Nanobody edits against a DUF4280 domain

A phenylalanine, flanked by threonine and glycine, sits in a loop near the end of the target, a DUF4280 domain-containing protein from Negativicutes. The binder is a 122-residue nanobody. All structures and outcomes here are predictions, with no affinity measurements behind them.

Target sequence: MSKEYMTAMAMIKCSGATAPVPIPIQCPISHGVISCKTHLPLLNANDHIPLTNIMAFGTCKLIPPTPAGPAPCVPAIIMAWKSCDMHYFVGGAPALTKDSFLTCTFGGTIKFQ

Starting nanobody: QVQLVETGGGLVQAGGSLRLSCAASGNTISTYNLGWYRQAPGKQRELVAAIAATGRPDYADSVQGRFTISRDNAKNAVYLQMNSLTPEDTAVYFCNAERIDRYTYRRLPSYWGQGTQVTVSS

This is the structural model for those sequences.
Amino acid sequence: MSKEYMTAMAMIKCSGATAPVPIPIQCPISHGVISCKTHLPLLNANDHIPLTNIMAFGTCKLIPPTPAGPAPCVPAIIMAWKSCDMHYFVGGAPALTKDSFLTCTFGGTIKFQ
Amino acid sequence: QVQLVETGGGLVQAGGSLRLSCAASGNTISTYNLGWYRQAPGKQRELVAAIAATGRPDYADSVQGRFTISRDNAKNAVYLQMNSLTPEDTAVYFCNAERIDRYTYRRLPSYWGQGTQVTVSS
Repeated sequence: MSKEYMTAMAMIKCSGATAPVPIPIQCPISHGVISCKTHLPLLNANDHIPLTNIMAFGTCKLIPPTPAGPAPCVPAIIMAWKSCDMHYFVGGAPALTKDSFLTCTFGGTIKFQ
Repeated sequence: QVQLVETGGGLVQAGGSLRLSCAASGNTISTYNLGWYRQAPGKQRELVAAIAATGRPDYADSVQGRFTISRDNAKNAVYLQMNSLTPEDTAVYFCNAERIDRYTYRRLPSYWGQGTQVTVSS
């Protein structure tokens, strides 16, 4: 069984989100490799940019609440994706797999569903 | 406005340890995410360790288990303990401070130190 590589619109979830609703990861500019199964761009380790690749997960239980209620998610991601396939590169960086993950500076873990 | 100054670099034999320090002045760093970047000759600058305002650390895979980042908000400083050094760790190490405006999600201006040289001999 070949390794499955993640594409744009794959669903991701954050352990710190107050609602258990996953969101689609974005890749607005393709790295030049398209999945023949989904017709969507393959992702790489650099696809961790807030408000480009990673949208807000609503409100966050790991950030102290504001007087107006639970704090909004601030996707504060500074490290690249971890647990990537170092043997297959997309656009000059390792491809993402189902096991790849990000950590948010507020302590959340972002994984593929 | 924050000014960052790195110290603690130097020459060390492979397998050795160094502790880098980054002192901040001009404003408190307590609300900033802090990071250590490195740049070897002919390579792009890479982030090797970061520590959130909340105190949560994170590391690049290449240094996980060998490097430890810590912050001391009372001393307005961030540190990088580097153990089990190899010649591949040879680089100029830079301290960085940044934060994101929680209301607009815009990245606020970041601050950089001048860097400190770390050289690991075989």

Numbering is sequential along each chain, without an antibody scheme. Each step edits the nanobody and is compared with the working design, the best so far.

1. What does isoleucine in place of Arg56, in CDR2, do? The starting design has no reliable pose, so the arginine's contacts are unknown. The prediction is about level, and the edit is set aside. The pose remains uncertain, leaving no contacts to interpret.

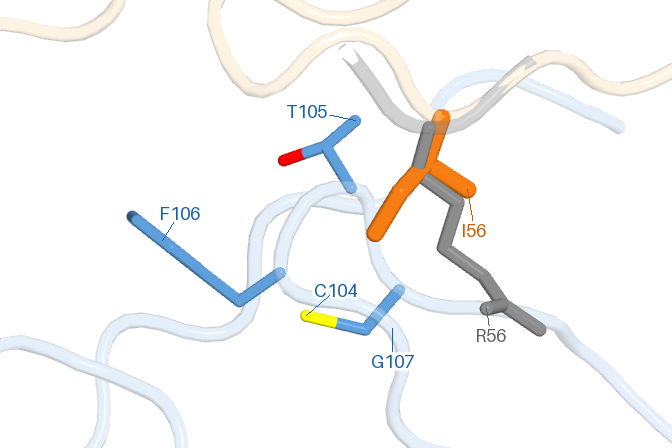
Isoleucine in place of Arg56 near target Thr105, Phe106 and Gly107, with the old side chain gray, the new one orange and target residues blue. Throughout, dashed lines are the polar contacts of just the one model drawn; some don't hold up in repeat predictions, and the text doesn't count them.

2. How does asparagine in place of Arg56 fare, from the same uncertain start? It comes out behind in the prediction and is dropped. The side chain is shorter and uncharged, but without a dependable pose the decline cannot be traced to any contact.

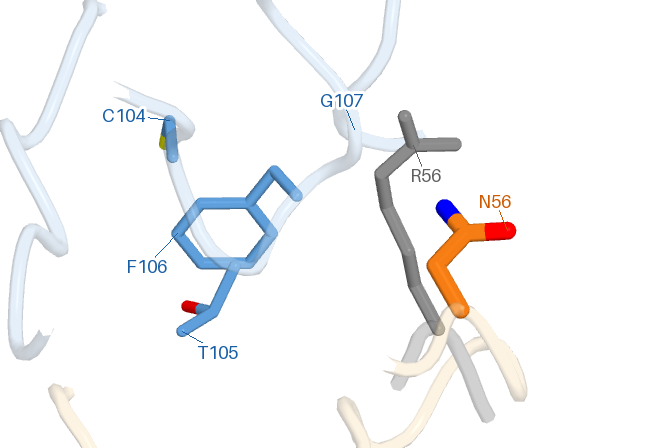
Asparagine in place of Arg56, with target residues Cys104 to Gly107.

3. What follows from glycine in place of Pro109, a CDR3 residue whose contacts are also unknown? The modelled interface improves greatly, and this becomes the working design. A pose emerges, although Gly109 makes no steady target contact. Proline restricts the backbone and glycine frees it, so the edit may let CDR3 take a more suitable shape.

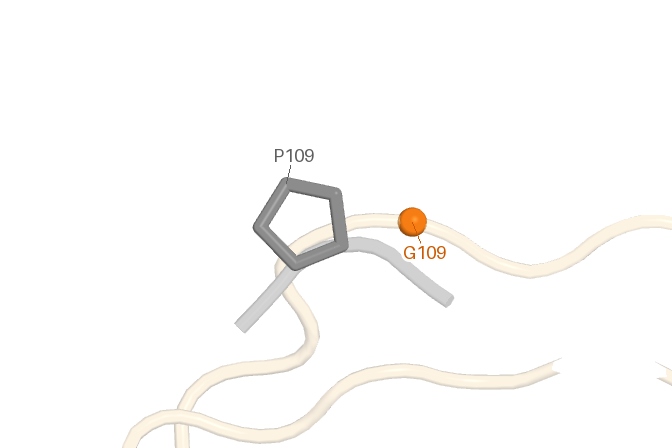
Glycine in place of Pro109, with no target residue close enough to draw.

4. What happens with isoleucine in place of Arg56, valine in place of Ile100 and proline in place of Arg107? Arg56 now rests on target Thr105 and Gly107, while the two CDR3 residues have no steady contact. The trio comes out ahead in the prediction and is kept. Ile56 retains both contacts and adds target Phe106, while Val100 and Pro107 stay off the target. Binder Thr54 gains packing on target Thr105 and Phe106 and a hydrogen bond to the Thr105 backbone; binder Asp58 loses its hydrogen bond to target Thr103. A nonpolar side chain plausibly suits this patch, but no single edit can take the credit.

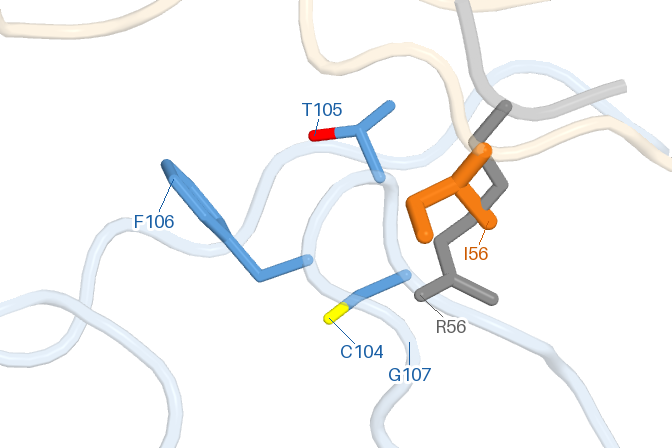
Isoleucine in place of Arg56, with target residues Cys104 to Gly107.

5. How does the design respond to lysine in place of Thr104, a CDR3 residue that grazes target Val74? It is predicted to bind much more weakly, and the edit is dropped. The lysine only brushes target Leu51. Binder Tyr105 shifts from target Phe106 to Pro50 and Pro75, binder Arg106 leaves target Leu51, and binder Thr54 stops packing on target Thr105. A charge may be unwelcome among these nonpolar residues.

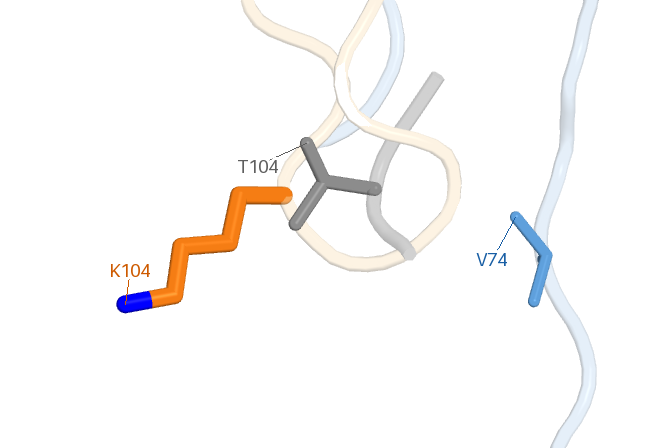
Lysine in place of Thr104, with target Val74.

6. What comes of asparagine in place of Ser110, a CDR3 residue with no steady target contact? The modelled interface improves, and the edit joins the working design. Asn110 also stays off the target, but binder Tyr103 gains target Val74, and binder Tyr105 moves from target Phe106 to Pro50 and Leu51. The effect is probably indirect, through loop shape. Binder Thr54 and Arg106 lose the same packing as in step 5, so those losses alone cannot explain that result.

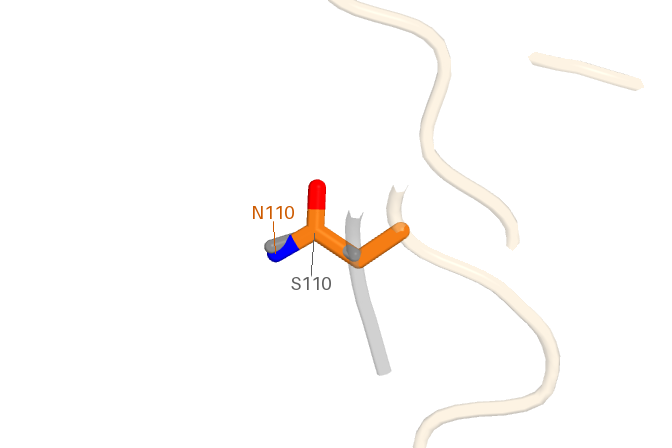
Asparagine in place of Ser110, with no target residue close enough to draw.

7. What is the effect of glutamate in place of Asn33, which lies against target Ile78 from CDR1? The variant falls far behind in the prediction and is discarded. It has no reliable pose. A likely reason is that a longer, charged side chain gives up water beside the isoleucine with nothing in return.

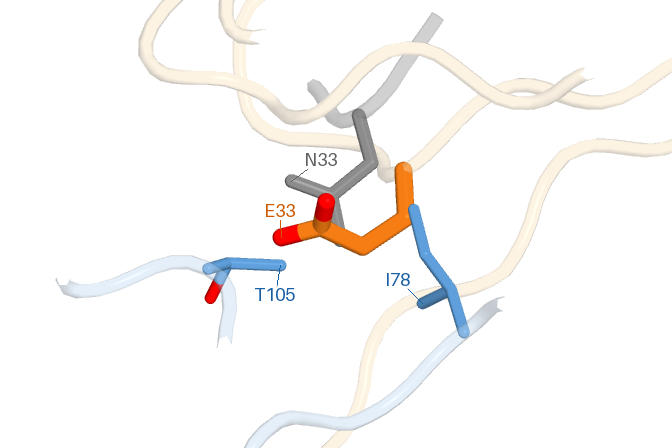
Glutamate in place of Asn33, with target Ile78 and Thr105.

8. How does tyrosine in place of Thr54 fare? This CDR2 threonine hydrogen-bonds to the backbone of target Thr105 and packs against Phe106. The modelled interface deteriorates sharply, so threonine stays. Tyrosine still touches Phe106, but the hydrogen bond disappears and binder Ile56 loses target Gly107. The ring probably holds its hydroxyl too far out to make the same bond.

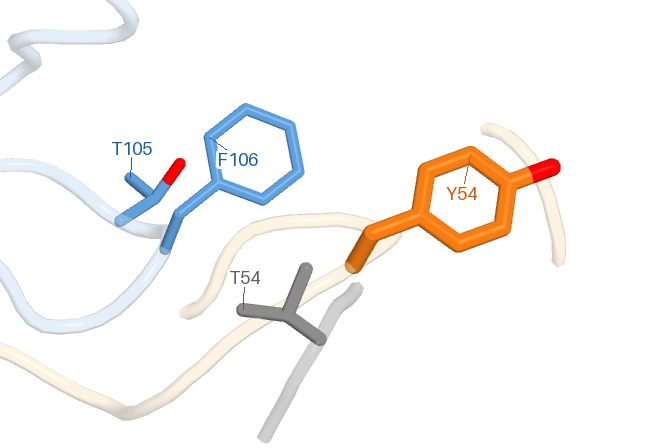
Tyrosine in place of Thr54, with target Thr105 and Phe106.

9. What results from methionine in place of both Ala50 and Ala52, with tyrosine in place of Arg102? These residues touch target Ile78, Thr105 and Val74, respectively. Predicted binding is much weaker, and the set is dropped. No dependable pose remains. Methionines may crowd spaces that fit alanines, though the three edits cannot be separated.

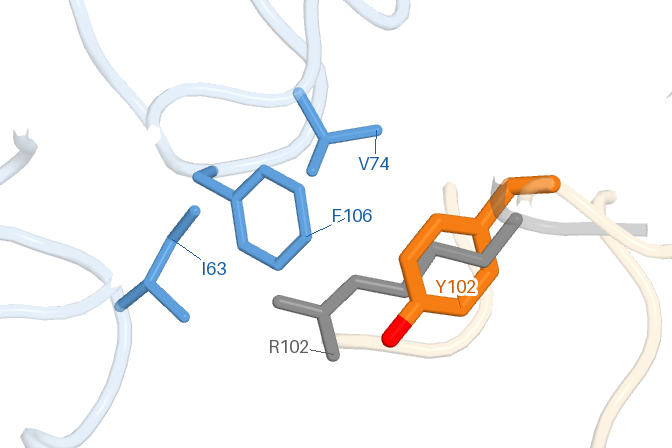
Tyrosine in place of Arg102, overlaid on the working design's pose, with target Ile63, Val74 and Phe106.

10. What about aspartate in place of Thr54, the residue bonded to the target's Thr105 backbone and resting on Phe106? It comes out far behind in the prediction and is not kept. The pose becomes uncertain. Aspartate is small but charged, and lacks threonine's hydroxyl and methyl. Together with step 8, this suggests that both size and hydrogen-bonding chemistry matter here.

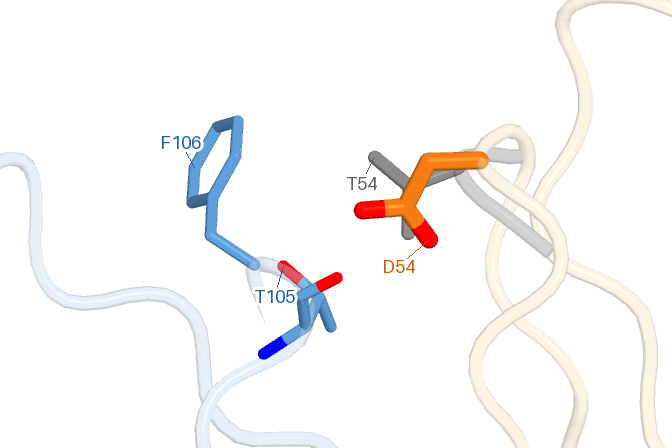
Aspartate in place of Thr54, overlaid on the working design's pose, with target Thr105 and Phe106.

11. What does methionine in place of Tyr105 do? This CDR3 tyrosine lies on target Pro50 and Leu51 and hydrogen-bonds to the backbone of target Pro75. The design is predicted to bind far more weakly, and tyrosine stays. Methionine keeps only Pro50, and binder Tyr103 loses target Val74. Nonpolar bulk alone seems unable to replace a ring bearing a hydroxyl.

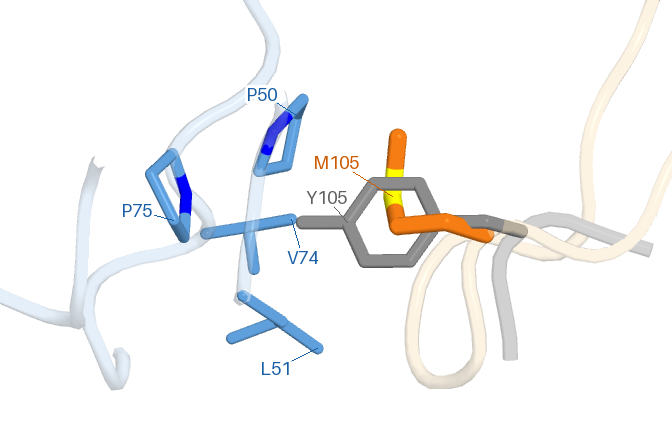
Methionine in place of Tyr105, with target Pro50, Leu51, Val74 and Pro75.

12. How do valine in place of Ala50, phenylalanine in place of Tyr59 and histidine in place of Arg102 fare together? Ala50 touches target Ile78, Tyr59 grazes target Met79 and Lys82, and Arg102 meets target Val74. The prediction is essentially unchanged, and the working design stands. All those contacts persist, His102 adds target Phe106, and binder Thr54 regains packing on target Thr105. These positions appear to tolerate modest changes, but extra contacts need not bring a gain.

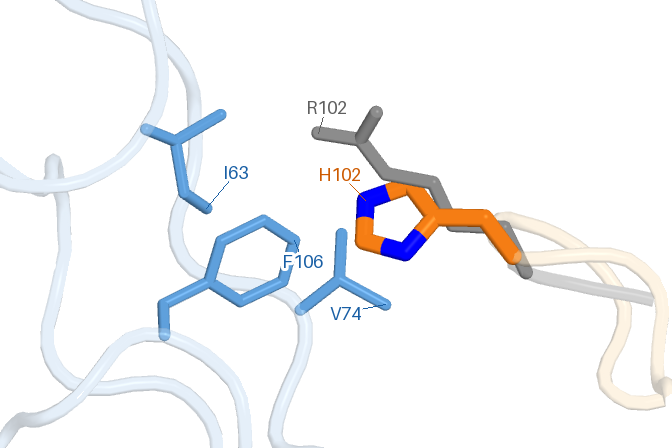
Histidine in place of Arg102, with target Ile63, Val74 and Phe106.

13. What follows from serine in place of Asp58, leucine in place of Tyr59 and lysine in place of Tyr105? Asp58 packs on target Met79 and forms a salt bridge with Lys82, and Tyr59 skims both. Tyr105 engages target Pro50, Leu51 and Pro75. The modelled interface deteriorates severely, and the edits are discarded. No reliable pose is found. Removing either the salt bridge's acid or the Tyr105 ring could be responsible.

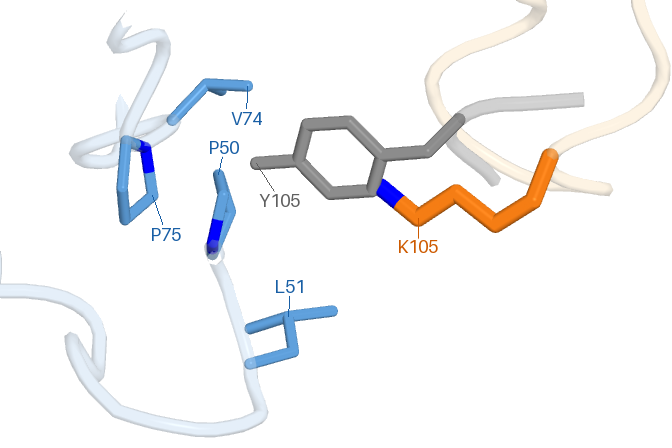
Lysine in place of Tyr105, overlaid on the working design's pose, with target Pro50, Leu51, Val74 and Pro75.

14. What happens with arginine in place of Ile56, asparagine in place of Thr104 and tyrosine in place of Asn110? Ile56 rests on target Thr105 and Gly107; the other two have no steady contact. The variant lands far behind in the prediction and is dropped. Its pose is uncertain. Arg56 was compatible with a pose after step 3, so the CDR3 edits may contribute, but the cause is unresolved.

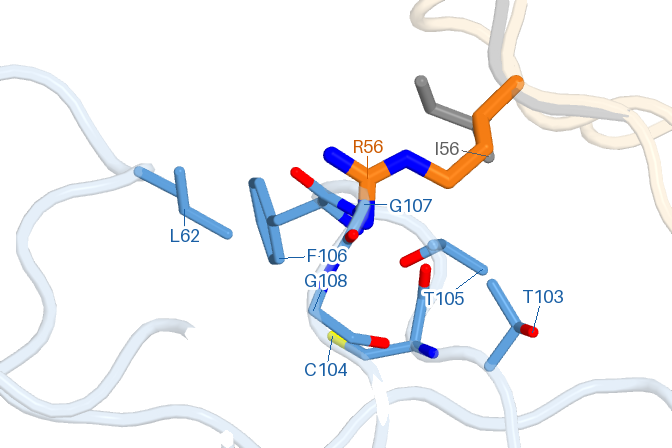
Arginine in place of Ile56, overlaid on the working design's pose, with target Leu62 and Thr103 to Gly108.

15. What comes of lysine in place of Thr54, serine in place of Asp58 and histidine in place of Tyr105? The old residues bond to the target's Thr105 backbone, Lys82 and Pro75 backbone, respectively. Much weaker binding is predicted, and none of the edits is kept. The variant has no dependable pose. Three polar links are disturbed at once, so their shares of the loss are unknown.

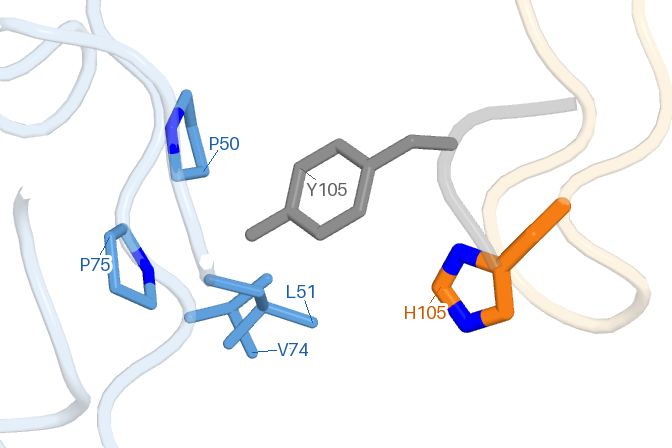
Histidine in place of Tyr105, overlaid on the working design's pose, with target Pro50, Leu51, Val74 and Pro75.

16. How does asparagine in place of Tyr59, which only brushes target Met79 and Lys82, affect the design? The prediction holds about steady, and the edit is set aside. Asn59 makes a backbone hydrogen bond to target Lys82. As step 12 also suggests, this peripheral side chain seems to matter little.

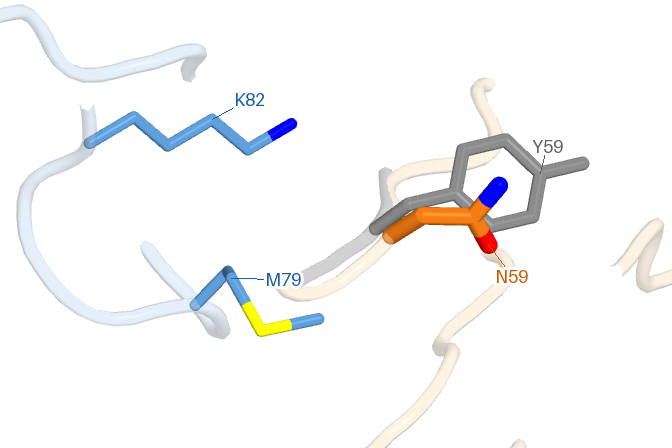
Asparagine in place of Tyr59, with target Met79 and Lys82.

17. What does tryptophan in place of Tyr105 do to the packing on target Pro50 and Leu51 and the bond to the Pro75 backbone? The modelled interface deteriorates greatly, and tyrosine stays. Tryptophan touches target Pro50 and Ala76 but loses Leu51 and the hydrogen bond, while binder Ile56 leaves target Thr105 and Gly107. The larger ring may displace the nanobody. As with methionine, tyrosine's particular shape and hydroxyl are probably missed.

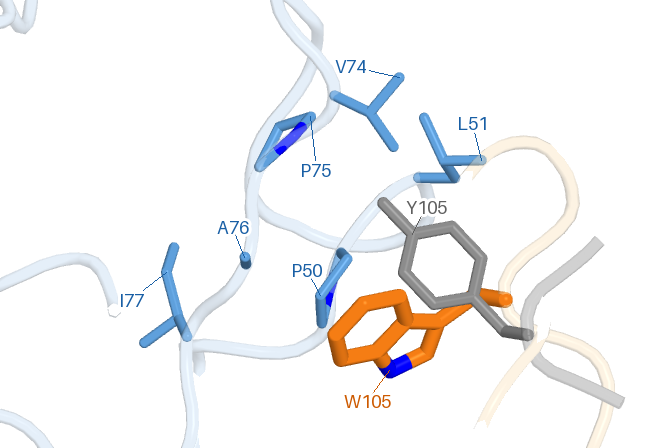
Tryptophan in place of Tyr105, with target Pro50, Leu51 and Val74 to Ile77.

The best design is the one from step 6, carrying Ile56, Val100, Pro107, Gly109 and Asn110. It is predicted to bind far more tightly than the start, with moderate confidence in its modelled interface.

Its sequence: QVQLVETGGGLVQAGGSLRLSCAASGNTISTYNLGWYRQAPGKQRELVAAIAATGIPDYADSVQGRFTISRDNAKNAVYLQMNSLTPEDTAVYFCNAERVDRYTYRPLGNYWGQGTQVTVSS

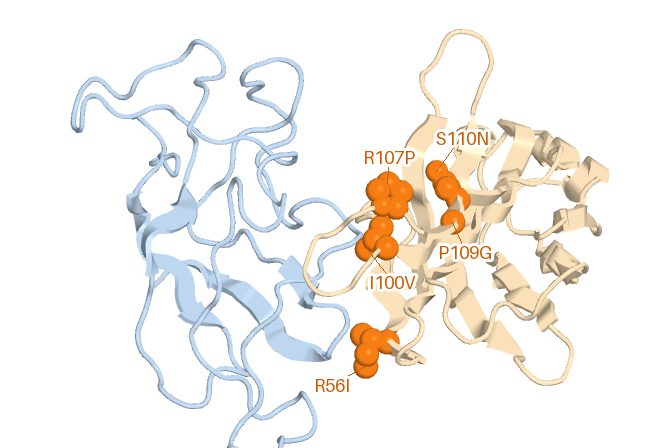
The whole final complex, with the target pale blue, the binder pale orange and side chains that differ from the start as orange spheres.

For this target, the predictions favor close packing on mostly nonpolar loops, secured by a few polar links. Binder position 54 favors threonine, bonding to the target's Thr105 backbone beside Phe106. Position 105 favors tyrosine, covering target Pro50 and Leu51 and bonding to the Pro75 backbone. Binder Ala52 and Ile56 pack on target Thr105, and binder Arg102 and Tyr103 on target Val74.

Target Ile78 is met by uncharged binder residues: Asn33, framework Leu47 and a small side chain at 50. Target Lys82 is met by two binder acids, Asp58 in a salt bridge and framework Asp61, which also bonds to the target's Ser83 backbone; neither was tested alone. Away from the contacts, the predictions favor glycine at binder position 109 and asparagine at 110, probably for loop shape, while 59 is tolerant. They argue against replacing binder Thr54 or Tyr105, against glutamate at 33 or lysine at 104, and, less certainly, against bulk at 50 and 52.